The binder, a nanobody, covered a patch of the bacterial thiamine biosynthesis protein ThiS where strands, loops and helical residues meet. Exposed valine, isoleucine and phenylalanine side chains lay there among charged ones.

Target sequence: MQKEPFMSIHITLNGKPHSVEYCMDILSLLERLKVPPASVVVERNQNILHRDMFDRIVLKDGDELELIRFVGGG

Starting binder: EVQLVESGGGLVQPGGSLRLSCAASGFTGSILLESWVRQAPGKGLEWVADIYIGDGSTYYVDSVKGRFTISRDNAKKSLYLQMNSLRAEDTAVYYCARYERGGTRAGSRLHRGQGTLVTVSS

Here is the predicted structure of the unmutated complex.
Amino acid sequence: MQKEPFMSIHITLNGKPHSVEYCMDILSLLERLKVPPASVVVERNQNILHRDMFDRIVLKDGDELELIRFVGGG
Amino acid sequence: EVQLVESGGGLVQPGGSLRLSCAASGFTGSILLESWVRQAPGKGLEWVADIYIGDGSTYYVDSVKGRFTISRDNAKKSLYLQMNSLRAEDTAVYYCARYERGGTRAGSRLHRGQGTLVTVSS
């Protein structure tokens, strides 16, 4: 039987609910969102993630992510 | 009021060195990250170097490893980027950025200066 809903987790991304697959890392999420890793700061559960760890930090159910873009508006 | 002011940019020949400085004032929150970010002509933004305040570790994009060094002076509240062995592809506007913990929206927690131009050319 199909187990896809069983294989998903729920996170909060920039204040909104988001469903991602089990075992997804930060780098893979950014690629799915078409966000260049070099253009953002990532905060997970109020902790800044090191850029060299994006491909190693695996999302967990209930994670709170903030993607903070480097933009020109003040 | 938060202000970041970069300095130290200019015209330099390939193989040369420059030291960028960033003076910061007006911050009231806890600083989490200080960075140098660059934008080459016609290109997107690239995070060049980070210093993570919590553990003091650093990050460098591969193209500058071994050539650039990020540092801070806690007493002067200044951020620096020492750039050695400069190449034409390092030509860009360089911005300092500072991320602070605060209760505001995520976009307002990341601050940047107006940038300083580095031109590497014969």

All structures and binding effects here were computed, not measured, and may be mistaken. Numbering is sequential along each chain and follows no antibody scheme.

Initially, binder framework residues and the third binding loop (CDR3) surrounded target F70. CDR3 also reached target E43 and I68, CDR1 met target V41 and I48, and CDR2 faced target H50 and R51. Each round altered the parent sequence, meaning the best design so far, and was compared with it.

## Round 1

S57G and Y59R changed CDR2, where the serine grazed target H50 and the tyrosine rested on target R51. Predicted affinity was lower. No reliable pose emerged, but an arginine beside target R51 may have been repelled.

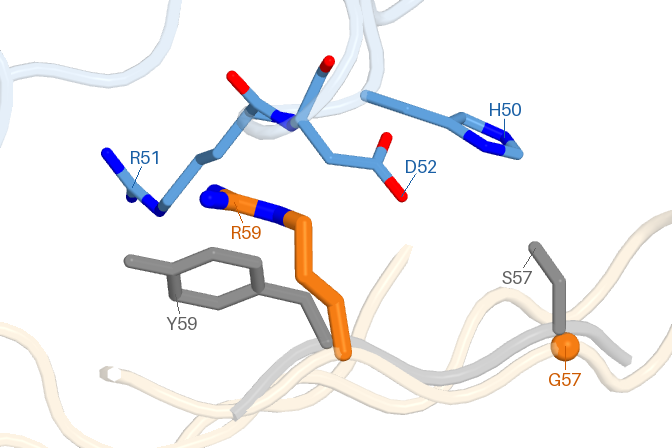
S57G and Y59R overlaid on the parent pose, with old side chains gray, new ones orange and target H50, R51 and D52 blue. Here and below, any dashes link polar atoms that lie close in one sampled model; only those that persist from model to model count as bonds in the text.

## Round 2

L33F enlarged a leucine lying against target V41, and R109F removed a salt bridge to target E43. The pair was predicted to be harmless but offered no gain and was not kept. The variant could not be placed confidently, leaving this tolerance unexplained.

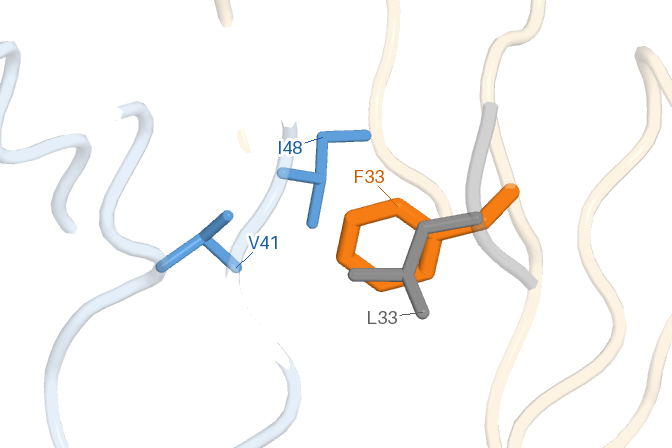
L33F beside target V41 and I48.

## Round 3

R109F, again removing the salt bridge to target E43, came with L32F at a contact with target I48. Predicted affinity was essentially unchanged, and the parent sequence stayed. Binder F32 still met target I48 while F109 had no stable partner, suggesting that the salt bridge was dispensable.

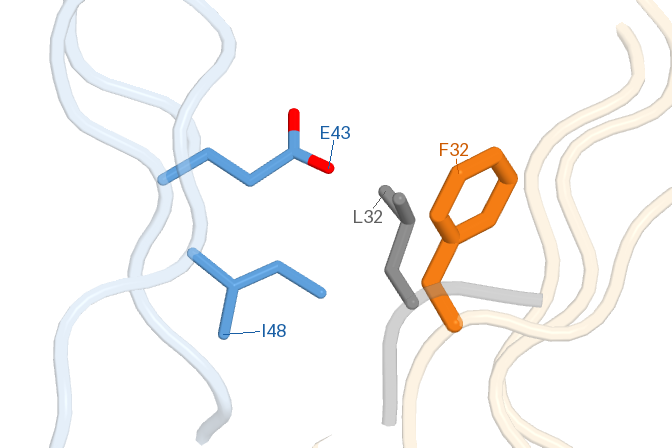
L32F with target E43 and I48.

## Round 4

L33W replaced the leucine on target V41, and Y99W a tyrosine that hydrogen-bonded to target E43 and lay against I48 and I68. The calculation disfavored the pair. No dependable pose resulted, though the tryptophans may have been too bulky, and position 99 lost its hydroxyl.

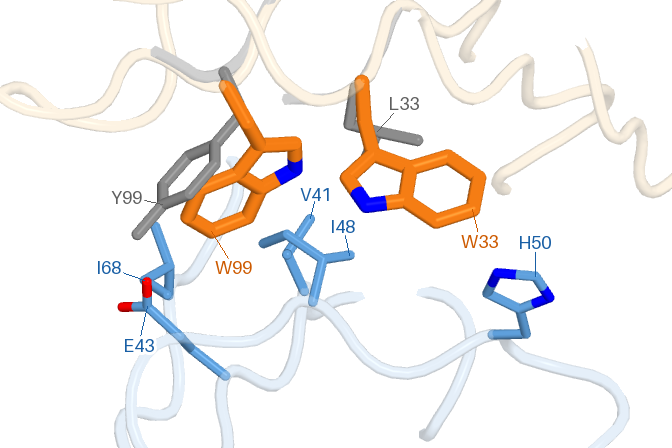
L33W and Y99W overlaid on the parent pose near target V41, E43, I48 and I68.

## Round 5

G103E and A106G altered CDR3 residues with no lasting target contact. Predicted affinity was much higher, and the variant became the parent sequence.

Binder E103 still had no steady partner, and G106 only brushed target E66. Binder W47 gained a hydrogen bond to the backbone of target A38 but left target S39. Binder L33 loosened from target V41, and binder D50 lost its salt bridge to target R51. These contacts do not readily explain the gain; perhaps moving the flexible glycine let CDR3 settle differently.

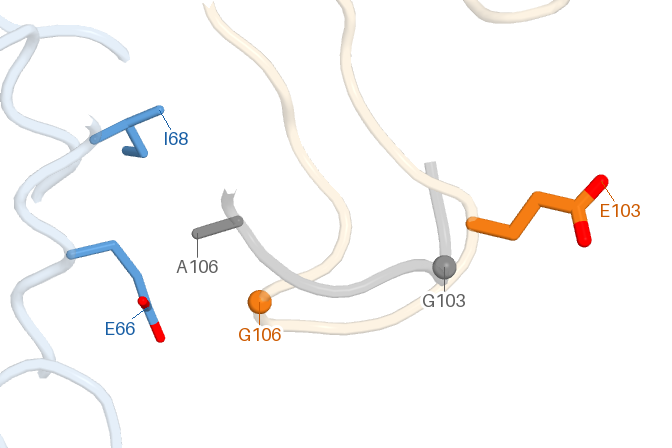
G103E and A106G with target E66 and I68.

## Round 6

L33F and S108Y put rings at marginal contacts, the leucine's with target V41 and I48 and the serine's with target E43 and I68. Together they were predicted to impair binding severely. Without a trustworthy pose, crowding is only a possible cause.

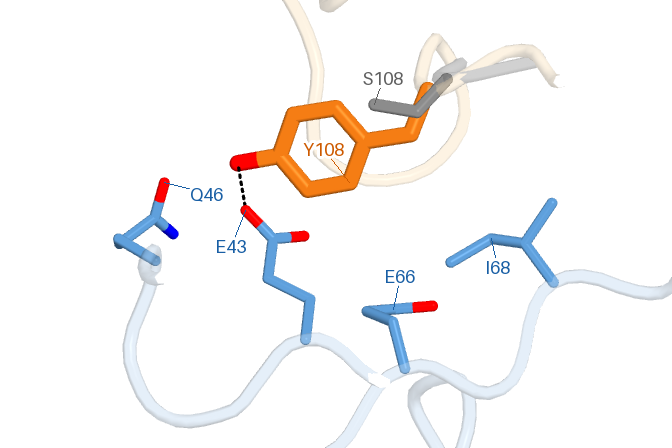
S108Y near target E43, Q46, E66 and I68.

## Round 7

L33M replaced the leucine skimming target V41 and I48, while Y52G removed a ring that covered target I48 and H50 and hydrogen-bonded to the R51 backbone. The variant greatly underperformed in silico. Binder M33 lay against target I48, but G52 made no steady contact, so the missing ring was the likelier cause.

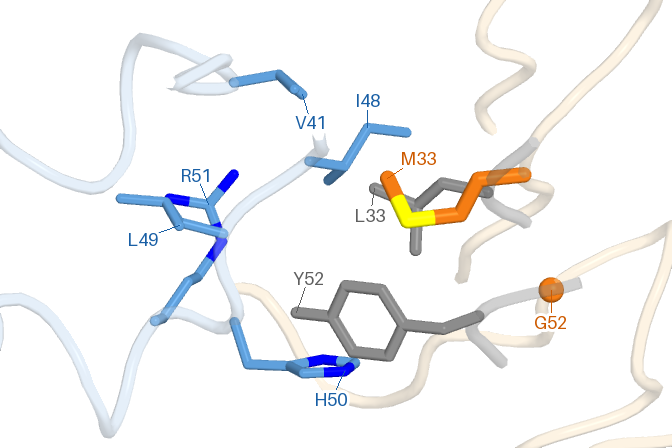
L33M and Y52G with target V41, I48, H50 and R51.

## Round 8

S57N altered the serine at the edge of target H50, and Y59S a tyrosine now resting on target D52. Predicted affinity was far lower. The pose was uncertain, but, as in round 1, losing the ring at binder position 59 may have cost useful packing.

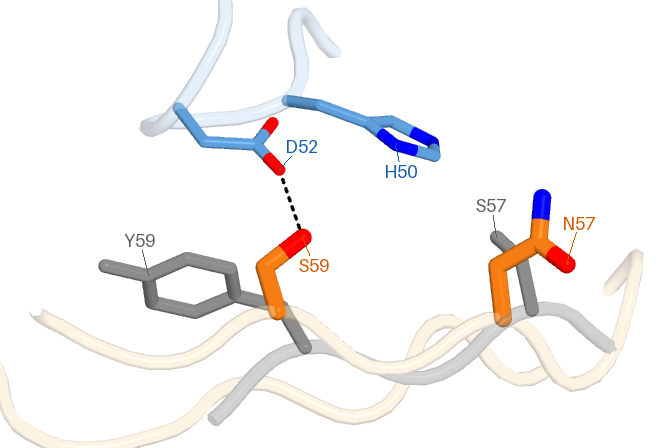
S57N and Y59S beside target H50 and D52.

## Round 9

Y52D replaced the tyrosine on target I48, H50 and R51. It came with L110Y, at a leucine that nestled among target V41, R69 and F70 and shared a backbone hydrogen bond with V71. The pair was strongly disfavored by the calculation. No convincing pose was found; a charge beside nonpolar target I48 or an oversized ring at binder position 110 could be responsible.

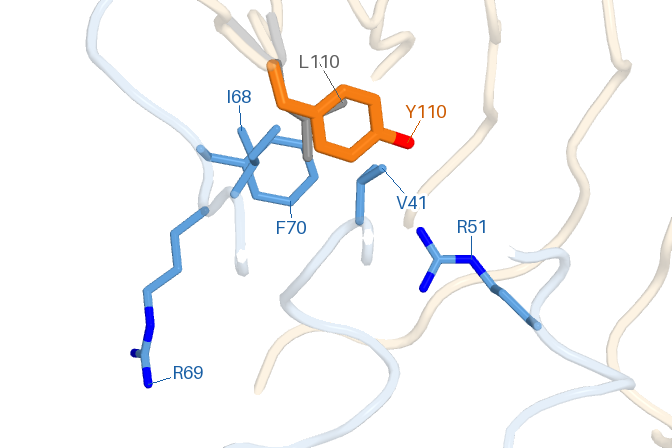
L110Y among target V41, R69 and F70.

## Round 10

R105D reversed a charge paired with target E64, and R109F replaced an arginine now lying against target V71. The combination was predicted to be very harmful. Neither new residue held a contact, and binder L110 lost its interactions with target V41, R69 and V71, although others returned, including the bridge from binder D50 to target R51. Because R109F had been tolerated in the starting background, repulsion from target E64 seems the likelier cause.

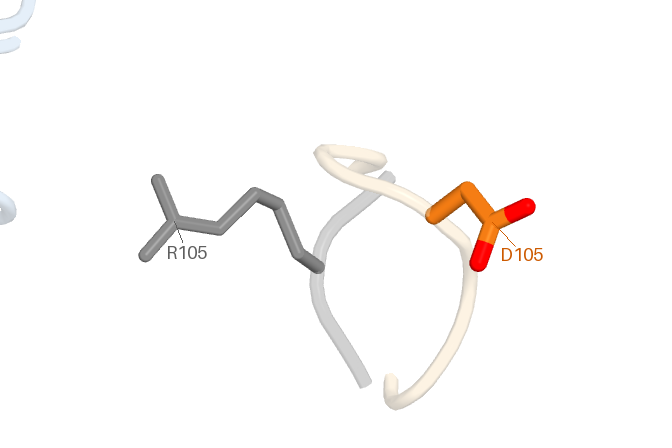
R105D with the parent binder overlaid on the new pose and no target residue near enough to draw.

## Round 11

D55G removed an aspartate that grazed target H50, and E100D shortened a side chain with no stable contact. Predicted affinity was much lower. Neither replacement engaged the target. Binder Y99 and L110 left target V41 and binder R109 left target V71, despite gains elsewhere, hinting at an indirect shift of CDR3.

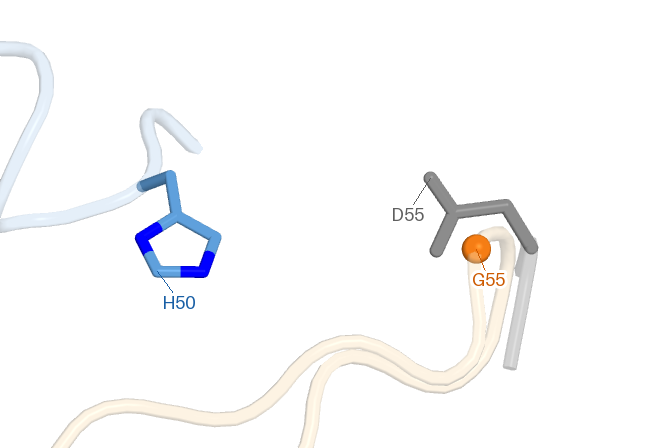
D55G beside target H50.

## Round 12

R101K changed an arginine that bridged to target E43 and hydrogen-bonded to the Q46 backbone, and R105L changed the partner of target E64. In silico, the variant underperformed by a wide margin. Binder K101 kept the salt bridge without the hydrogen bond, and L105 merely brushed target E66. Either lost polar interaction could have mattered.

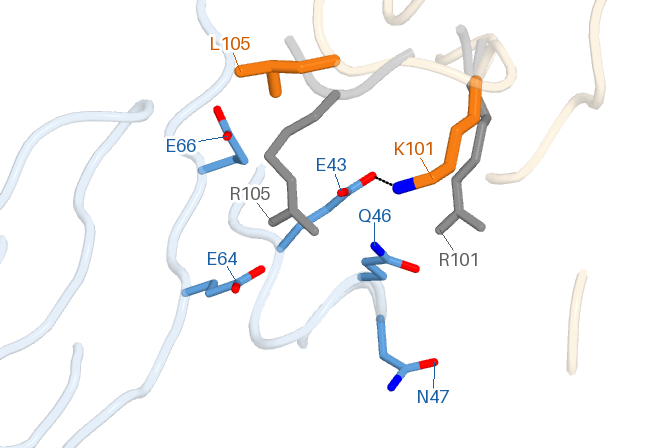
R101K and R105L with target E43, Q46, E64 and E66.

## Round 13

S108H enlarged the serine skimming target E43 and I68, and L110F the leucine set against target V41, R69 and F70. These changes were predicted to impair binding greatly. Although the pose was unresolved, the result echoed rounds 6 and 9, suggesting little room for rings in this stretch of CDR3.

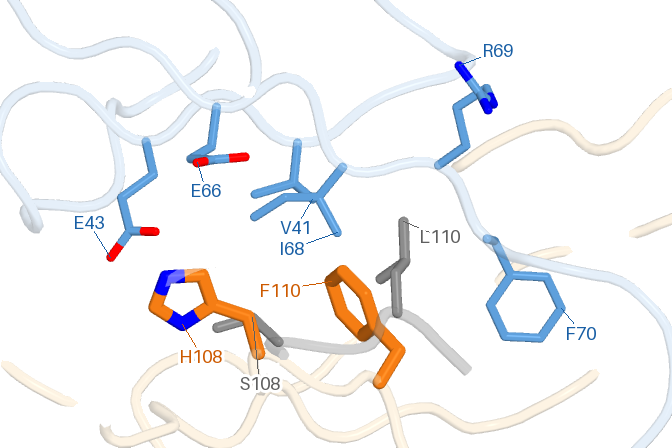
S108H and L110F near target V41, E43, I68, R69 and F70.

## Round 14

Y52F removed the hydroxyl from the ring that covered target I48 and H50 and bonded to the R51 backbone. S57Y enlarged the serine just reaching target H50. The pair was predicted to improve binding and entered the parent sequence.

Binder F52 kept its packing without the hydrogen bond, while Y57 lay against target H50 and hydrogen-bonded to target D52. Binder L33 settled onto target V41 and I48, and binder D50 regained target R51, though binder W47 lost a hydrogen bond to target A38. Tyrosine's longer reach plausibly helped, but neither change was tested alone.

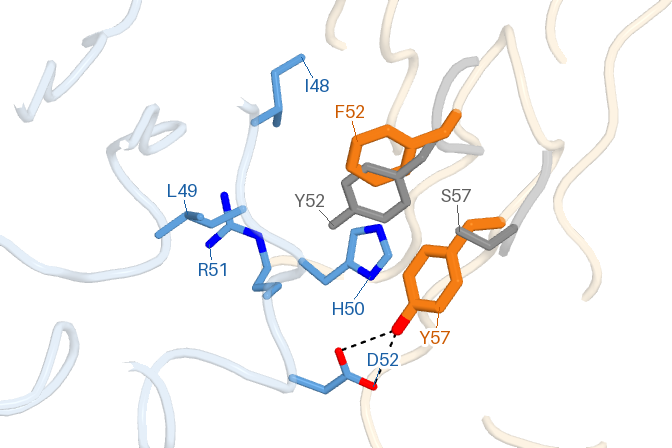
Y52F and S57Y with target I48, H50, R51 and D52.

## Round 15

Y57H replaced the new tyrosine on target H50 and D52, and S108W a serine now hydrogen-bonded to target E43. The calculation strongly disfavored them. Binder H57 preserved the tyrosine's contacts, whereas W108 traded its hydrogen bond for packing against target I68, and binder Y99, R109 and L110 lost some packing. This points to the tryptophan disturbing CDR3.

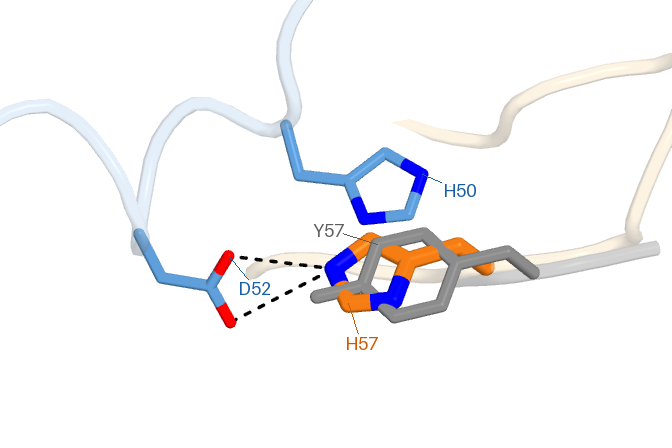
Y57H beside target H50 and D52.

## Round 16

F52W enlarged the ring on target I48 and H50, while Y57L replaced the ring contacting target H50 and D52. Predicted affinity was lower. Binder W52 kept the same partners, but L57 scarcely reached target H50 and could not supply the hydrogen bond. That loss may have contributed, along with the broken bridge from binder D50 to target R51.

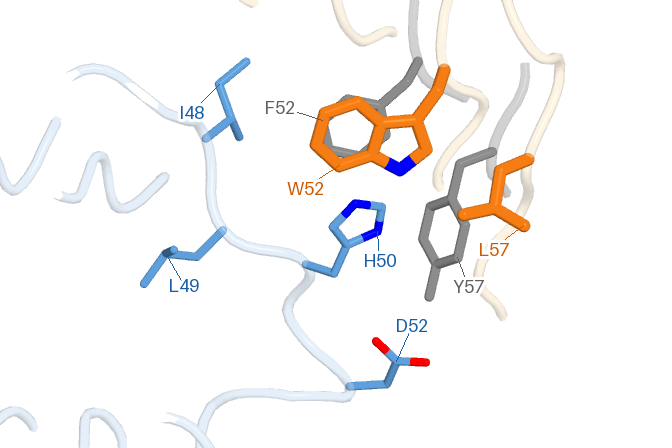
F52W and Y57L with target I48, H50 and D52.

## Round 17

F52N removed the ring on target I48 and H50, and R105Y an arginine that lay along target Q46 and paired with E64. The changes were predicted to be harmful. Binder N52 hydrogen-bonded to the backbone of target I48, and binder Y105 only skimmed target T12, G15 and E66, probably too little to replace the packing and salt bridge.

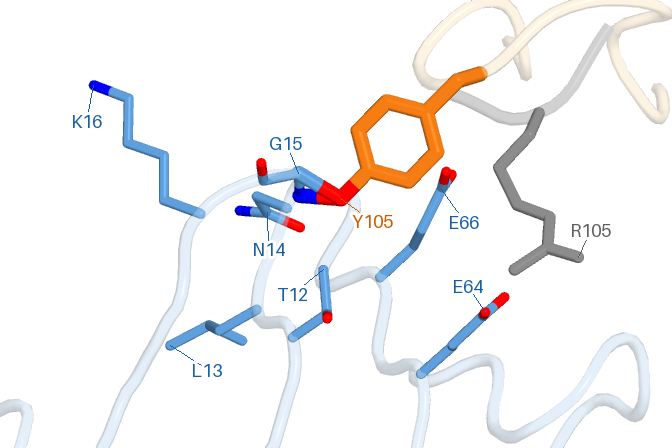
R105Y near target T12, G15, E64 and E66.

## Round 18

Y57N shortened the residue contacting target H50 and D52, and H111V replaced a histidine resting on target V71. Predicted affinity was far lower. With no credible pose, the cause remained open, though either change could have removed packing.

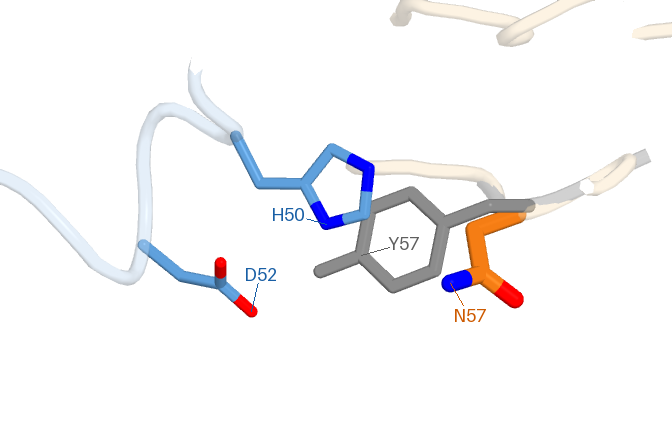
Y57N beside target H50 and D52.

## The resulting design

The best design came from round 14 and carried Y52F, S57Y, G103E and A106G. Its predicted affinity was much higher than that of the starting binder, and its interface was modelled with moderate confidence.

Final binder: EVQLVESGGGLVQPGGSLRLSCAASGFTGSILLESWVRQAPGKGLEWVADIFIGDGYTYYVDSVKGRFTISRDNAKKSLYLQMNSLRAEDTAVYYCARYERGETRGGSRLHRGQGTLVTVSS

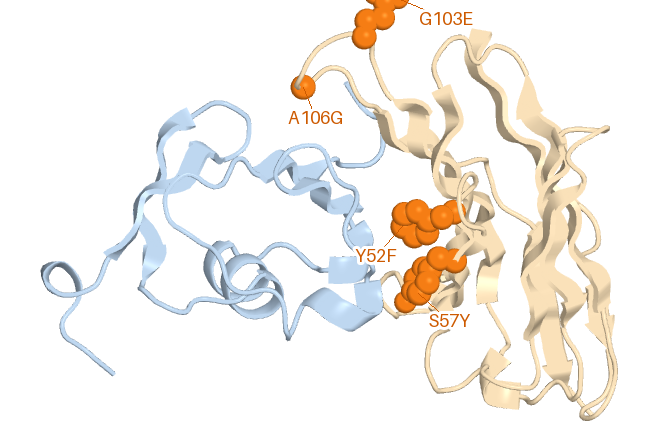
The final complex, with the target pale blue, the binder pale orange and side chains that differ from the start as orange spheres.

The predictions favored a binder that covers the target's nonpolar patch while pairing with nearby charges. Changes came in pairs, so preferences at single positions remain inferences. Binder L45, W47, A97 and R112, never varied, surrounded target F70 together with L110, while binder L32, L33 and Y99 covered target I48.

In CDR2, the predictions favored phenylalanine at 52 over target I48 and H50, and tyrosines at 57 and 59 along target H50 to D52, with binder D50 opposite target R51. In CDR3, they favored arginines at 101 and 105 for target E43 and E64, tyrosine at 99 and a small serine at 108 to hydrogen-bond with target E43, and leucine at 110. Binder E103 and G106 were favored together despite making almost no contact.

The calculation disfavored variants that put rings at binder positions 108 or 110, stripped them from 52, 57 or 59, or removed the positive charge at 105.